# Editing a minibinder against a Lin0512 family protein

The binder covers a patch of a Lin0512 family protein where loops present proline, tyrosine and leucine side chains beside a glutamate-rich helix. A lysine and an arginine add positive charge to the surface.

Target sequence: MEKVIFIETGVGVDTHGQDITKAARRAVQNAIHSNSMPGLKDYLPGQSLHNMRVNIVLGVPADQELLDLEAVKEEIPYGHVTVEVVSGGLATTSGIILPEQDDKNDLMYIVIAAVQVGY

Starting minibinder, 93 residues: SRQRRLERLAIRALRRMLGSGPDTSVRAYHDEDGDLIVRVAYRGYRYILLVDDSDEIFIAASSADPAVKRKAREMAEELGRALGIEDPPIYIN

Predicted starting complex, target first:
Amino acid sequence: MEKVIFIETGVGVDTHGQDITKAARRAVQNAIHSNSMPGLKDYLPGQSLHNMRVNIVLGVPADQELLDLEAVKEEIPYGHVTVEVVSGGLATTSGIILPEQDDKNDLMYIVIAAVQVGY
Amino acid sequence: SRQRRLERLAIRALRRMLGSGPDTSVRAYHDEDGDLIVRVAYRGYRYILLVDDSDEIFIAASSADPAVKRKAREMAEELGRALGIEDPPIYIN
Repeated sequence: MEKVIFIETGVGVDTHGQDITKAARRAVQNAIHSNSMPGLKDYLPGQSLHNMRVNIVLGVPADQELLDLEAVKEEIPYGHVTVEVVSGGLATTSGIILPEQDDKNDLMYIVIAAVQVGY
Repeated sequence: SRQRRLERLAIRALRRMLGSGPDTSVRAYHDEDGDLIVRVAYRGYRYILLVDDSDEIFIAASSADPAVKRKAREMAEELGRALGIEDPPIYIN
């Protein structure tokens, strides 16, 4: 990415079931829905979303090898999307184990996302 | 409104193309930037389509499988026809 136009941040939670991909997808959804930039296309080469680059940085607390990166990229249908995973976020007790929600332990997963938009 | 009309056209066209079933759903709305967003669940995969104000169509699917990508293109083409867009640029992520 040669130029960053803006960065959005988001938080995604999976309270039960230890689904790191769901938490990551929610973090990206939160980042892109919490802000918009009208006229973004005017700042892009060729004034097209096709020329936009999007880098998603995920702070992931656990189960990084289980994280489905294609499912995360699907949240952003435009531009050239890349994902970078770093250690971060939180895996902390939800206070209870709910087998009916497919819990394997009492941890809830909190993923942090920074969505960097540019060209 | 025009936006609601376009949303209904998109939903109707894609439901007709994809059929009905327990694993099939189509939702459409306009985002805060005025772009049309269409979210599809079909046979265990998710697809998200975006039509911008320049009539460009973007689509991503939850899998990189070539068959899923081909279905994604078919959805984008059907959406373009339903919205009356002549030869839209279609970009598949």

All structures and binding effects described here are computed, not measured. Each step edits the running best, initially the starting design, and its edits are kept only where stated.

## Step 1: glutamate 32 to leucine, phenylalanine 58 to valine

Loop residue Glu32 grazes target His33 and Ser36, while Phe58, on strand 4, rests against target Leu49, His50, Pro77 and Tyr78. By the model, the variant is far less likely to bind. It has no reliable placement, perhaps because valine cannot cover the ring's broad footprint.

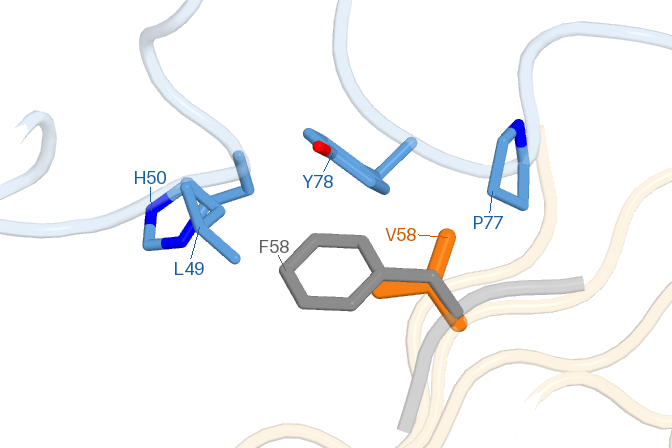
Phenylalanine 58 to valine, with the old side chain gray, the new orange, and target Leu49, His50, Pro77 and Tyr78 blue. Dashes in these pictures mark polar contacts in a single prediction; the text follows the consensus of the predictions, so the two can differ.

## Step 2: aspartate 33 to asparagine, phenylalanine 58 to isoleucine

Loop residue Asp33 skims target Ser36, Met37 and Pro38; Phe58 covers the patch around target Pro77. Binding is again predicted to be far less likely, with no convincing complex. Hydrophobicity alone may not suffice at position 58, though the loop edit could contribute.

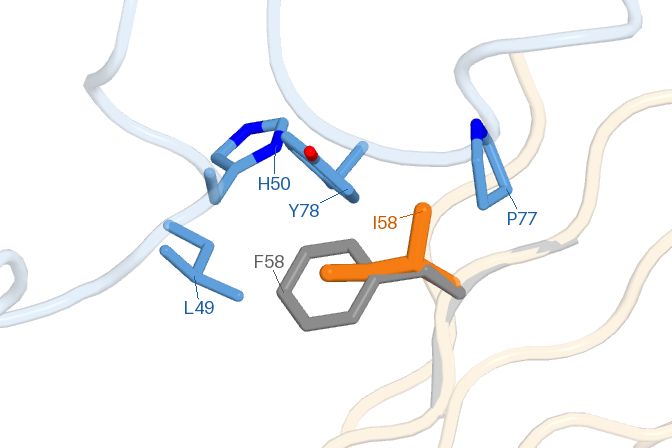
Phenylalanine 58 to isoleucine, overlaid on the earlier pose beside target Leu49, His50, Pro77 and Tyr78.

## Step 3: aspartate 33 to methionine, asparagine 93 to valine

Asp33 sits at the interface's edge, and terminal Asn93 hydrogen-bonds to the backbone of target Pro77 and Gly79. The model finds binding much less likely and cannot settle on a pose. Valine's lack of a hydrogen-bonding side chain is one possible cause.

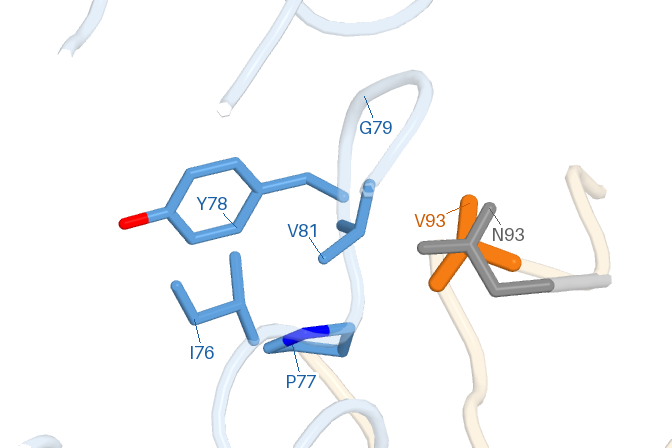
Asparagine 93 to valine, overlaid near target Pro77, Gly79 and Val81.

## Step 4: isoleucine 59 to tyrosine

Ile59, on strand 4, only brushes target Pro77. This variant is far less likely to bind, by the model, and its placement is uncertain. So faint a contact does not explain the drop.

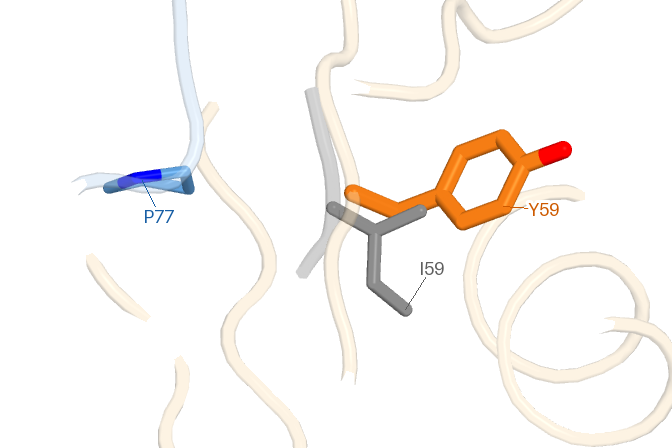
Isoleucine 59 to tyrosine, overlaid near target Pro77.

## Step 5: alanine 61 to arginine, alanine 64 to tyrosine

Ala61, on strand 4, lightly meets target Glu70 and Glu74, and loop residue Ala64 just reaches that Glu70. The predicted chance of binding falls steeply. No dependable complex forms; one or both larger side chains may crowd the target helix.

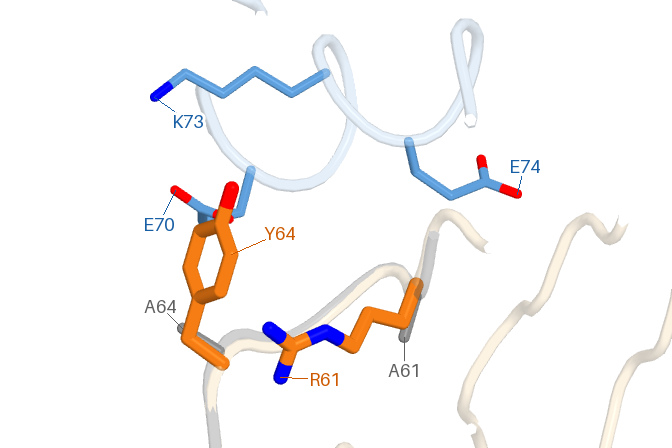
Alanine 61 to arginine and alanine 64 to tyrosine, overlaid near target Glu70, Lys73 and Glu74.

## Step 6: arginine 46 to phenylalanine

Arg46, on strand 3, lies against target Arg25 despite their like charges. The model rates the variant much less likely to bind and gives no clear pose. Any relief from repulsion is apparently outweighed, perhaps because arginine suits the acidic helix nearby.

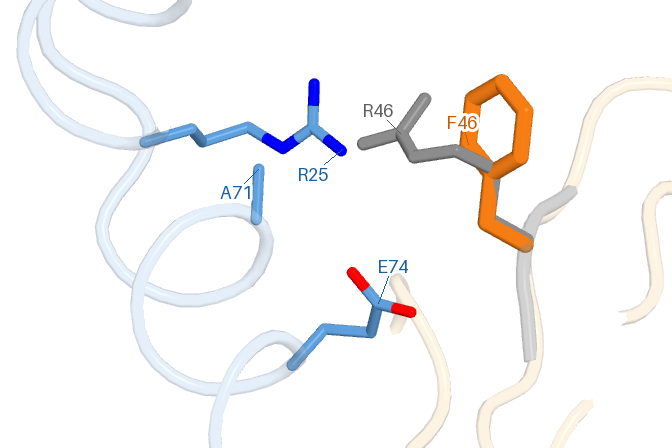
Arginine 46 to phenylalanine, overlaid near target Arg25, Ala71 and Glu74.

## Step 7: aspartate 35 to phenylalanine, isoleucine 37 to tryptophan

Neither of these strand 2 residues keeps a steady contact with the target. The variant is more likely to bind, by the model, and becomes the running best.

Phe35 reaches target Leu49, and Trp37 spreads over target Ile32, His33, Pro77 and Tyr78. Binder Tyr29 also gains a hydrogen bond to target His33. The large rings probably bury surface the shorter side chains cannot reach, though their separate contributions are unknown.

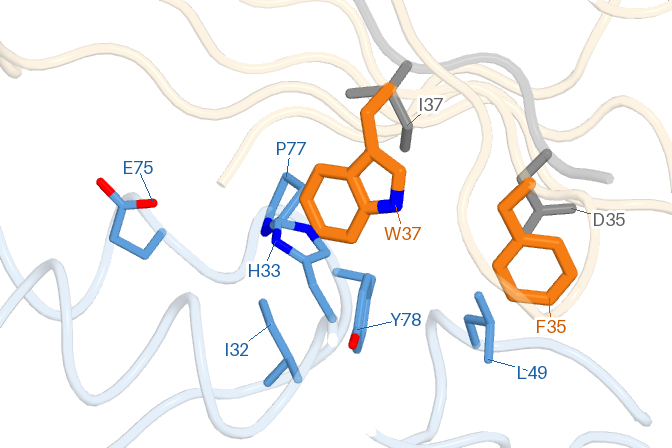
Aspartate 35 to phenylalanine and isoleucine 37 to tryptophan, with target Ile32, His33, Leu49, Pro77 and Tyr78.

## Step 8: isoleucine 48 to threonine

Ile48, on strand 3, presses against target Glu74, Glu75 and Pro77. The model makes binding far more likely, and the edit is kept.

Thr48 still touches target Pro77 and now hydrogen-bonds with both the side chain and backbone of target Glu74, partly through its own backbone. Binder Arg39 gains a bond to the backbone of target Glu75, while Tyr29 and Trp37 release target His33. A smaller, polar residue plausibly lets the sheet settle closer to the acidic helix.

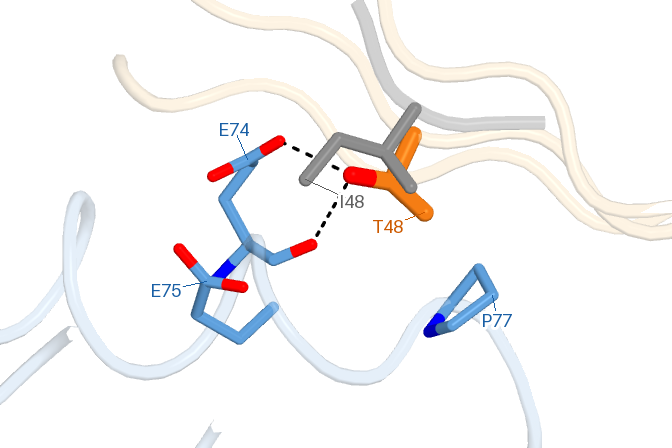
Isoleucine 48 to threonine, with target Glu74, Glu75 and Pro77.

## Step 9: aspartate 53 to proline, alanine 60 to tyrosine

Loop residue Asp53 forms a salt bridge with target Lys41; Ala60, on strand 4, tucks against target Glu74 and Pro77. Binding becomes far less likely in the model. Tyr60 adds a hydrogen bond to target Glu70, but the salt bridge disappears and binder Trp37 leaves target Ile32 and Tyr78. The tyrosine may wedge the surfaces apart.

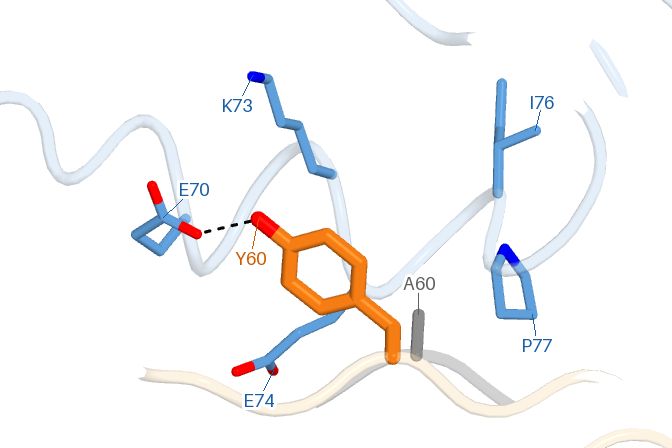
Alanine 60 to tyrosine, with target Glu70, Lys73, Glu74 and Pro77.

## Step 10: leucine 49 to phenylalanine, leucine 50 to proline

On strand 3, binder Leu49 grazes target Pro77 and Leu50 leans on target Tyr78. Predicted binding is much less likely, with no trustworthy pose. Proline lacks a backbone amide hydrogen and may disrupt the strand.

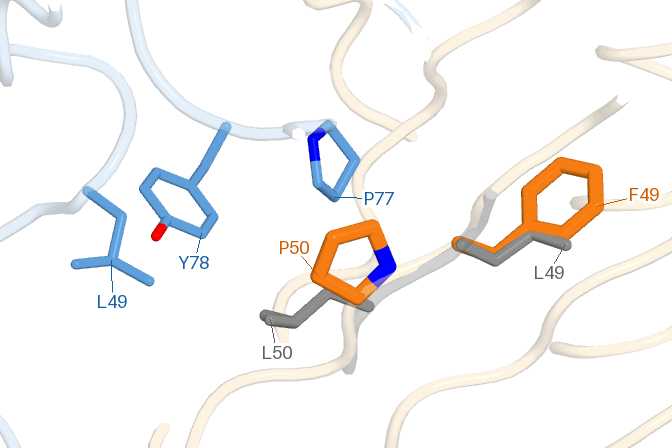
Leucine 49 to phenylalanine and leucine 50 to proline, overlaid near target Leu49, Pro77 and Tyr78.

## Step 11: threonine 48 to valine, tyrosine 91 to phenylalanine

Thr48 hydrogen-bonds to target Glu74, and Tyr91, on strand 5, rests on target His50. By the model, this pair is far less likely to bind. Both replacements keep their packing, but the bonds from position 48 vanish, as does Arg39's bond to the target backbone. Valine matches threonine's shape without its hydroxyl, so this and step 8 suggest that group matters, although position 91 also loses one.

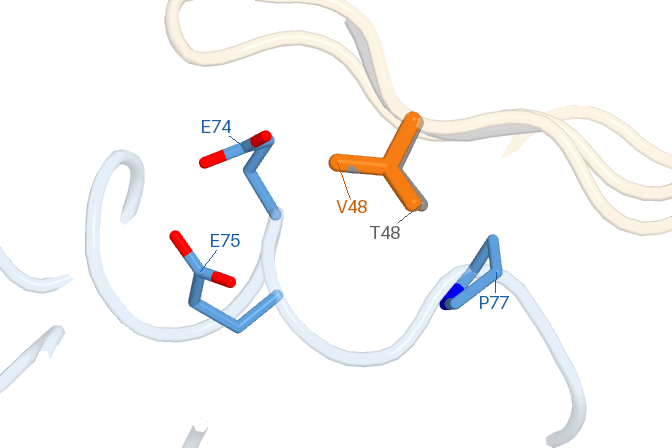
Threonine 48 to valine, with target Glu74, Glu75 and Pro77.

## Step 12: aspartate 52 to tryptophan, asparagine 93 to leucine

Asp52, on strand 3, pairs with target Lys41, while Asn93 bonds to the target backbone. The computed likelihood of binding drops sharply, leaving the pose unresolved. Trading two polar anchors for hydrophobic groups is a plausible cause.

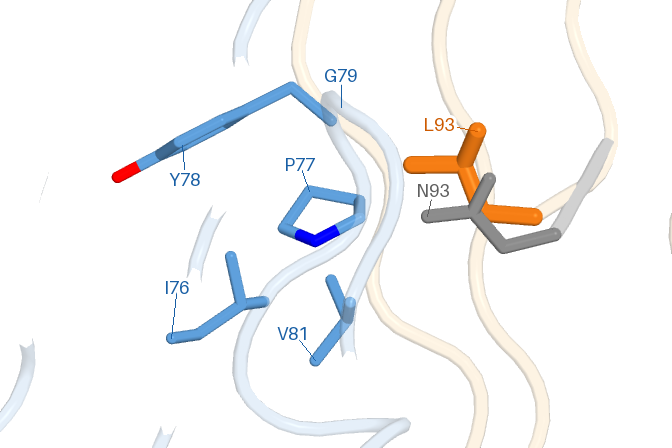
Asparagine 93 to leucine, overlaid near target Pro77, Gly79 and Val81.

## Step 13: glutamate 32 to isoleucine, glutamate 56 to phenylalanine

Glu32 brushes target Ser36, and Glu56, on strand 4, hydrogen-bonds to target Ser48. The model judges the variant less likely to bind. Ile32 sits against its serine, but Phe56 hardly reaches the other, so the lost bond may outweigh the added packing.

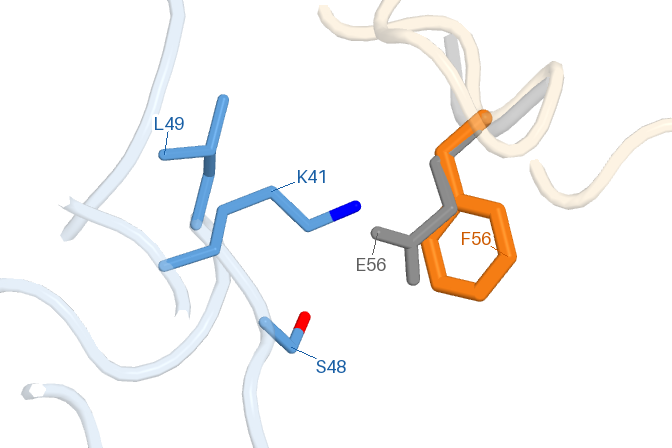
Glutamate 56 to phenylalanine, with target Lys41, Ser48 and Leu49.

## Step 14: glutamate 32 to glutamine, leucine 50 to glutamate

Glu32 skims target Ser36, while Leu50 contacts target Tyr78. Binding is less likely, by the model. Both new residues pack against those same partners, but glutamate probably pays a price for shedding water beside an aromatic ring.

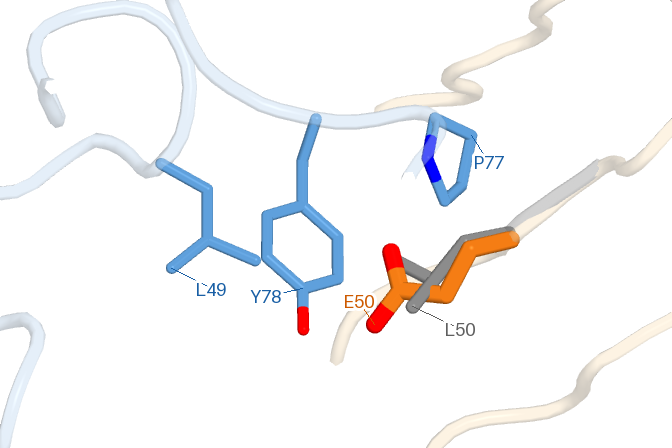
Leucine 50 to glutamate, with target Leu49, Pro77 and Tyr78.

## Step 15: leucine 49 to valine, isoleucine 59 to tyrosine

Binder Leu49 and Ile59 each make glancing contact with target Pro77. The model finds this variant more likely to bind, and both edits join the running best.

Neither new residue engages the target much. Instead, binder Leu50 gains target Pro77, Ala64 meets target Glu70, and Asn93 trades its backbone partners, target Pro77 and Gly79, for Lys73. Tyr59 alone fares badly in step 4; the smaller Val49 may make room for it, or the edits kept since may help.

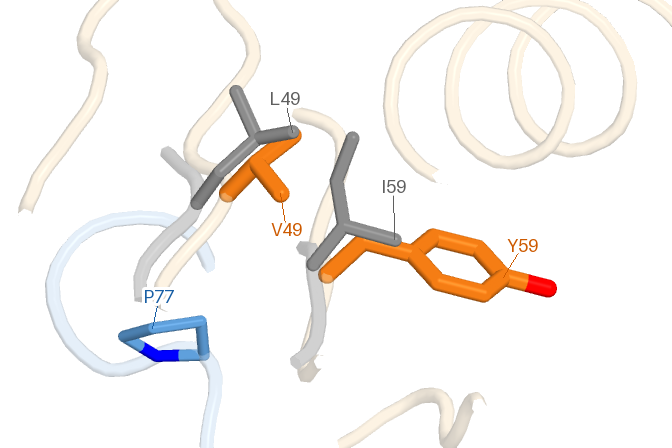
Leucine 49 to valine and isoleucine 59 to tyrosine, with target Pro77.

## Step 16: tryptophan 37 to glycine, phenylalanine 58 to leucine

Both rings contact target Pro77 and Tyr78. The variant is predicted to be far less likely to bind, with no firm placement. Shrinking both side chains probably strips away much of the hydrophobic contact.

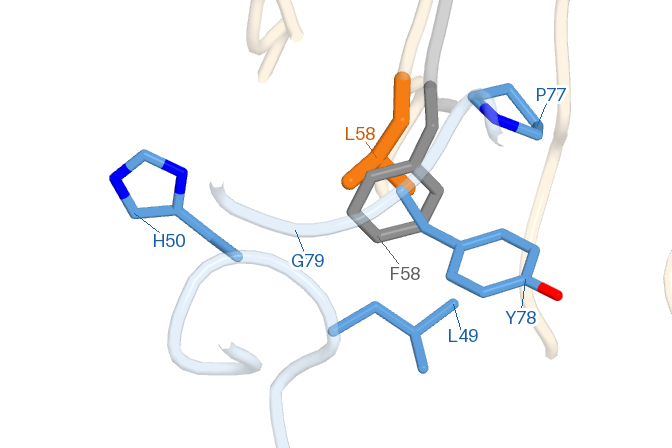
Phenylalanine 58 to leucine, with target Leu49, His50, Pro77 and Tyr78.

## Step 17: tryptophan 37 to valine, tyrosine 59 to tryptophan

Trp37 covers target Ile32, Pro77 and Tyr78, whereas Tyr59 only grazes that proline. Modelled binding is much less likely, and no reliable complex emerges. Valine may be too short, or Trp59 may strain the binder's own packing.

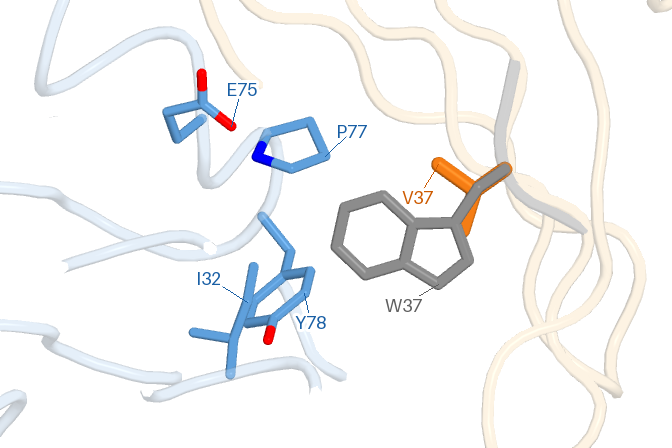
Tryptophan 37 to valine, overlaid near target Ile32, Pro77 and Tyr78.

## The final design

The overall best comes from step 15 and is far more likely to bind than the start, by the model. It carries Phe35, Trp37, Thr48, Val49 and Tyr59.

Final sequence: SRQRRLERLAIRALRRMLGSGPDTSVRAYHDEDGFLWVRVAYRGYRYTVLVDDSDEIFYAASSADPAVKRKAREMAEELGRALGIEDPPIYIN

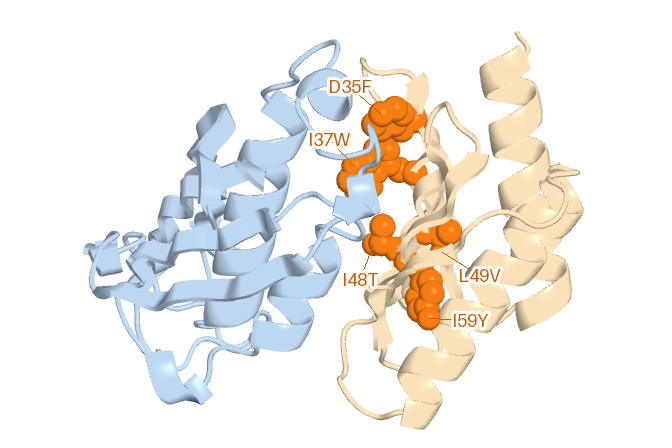
The final complex, with the target pale blue, the binder pale orange and side chains that differ from the start as orange spheres.

## What this target wants

The predictions favor hydrophobic cover around target Leu49, Pro77 and Tyr78, supplied by aromatic rings at binder positions 35, 37 and 58 and leucine at 50. Against the acidic helix they favor small, polar Thr48, along with Arg39 and Arg46. Polar anchors complete the interface: Asp52 and Asp53 for target Lys41, Glu56 for target Ser48, and Asn93 for the target backbone.

The predictions disfavor smaller side chains at binder positions 37 and 58, nonpolar ones at 46, 48 or the anchors, proline or glutamate at 50, and bulk at 60, 61 and 64. Most of these cautions rest on paired edits, and position 59 shows that the same edit can fare differently in different company.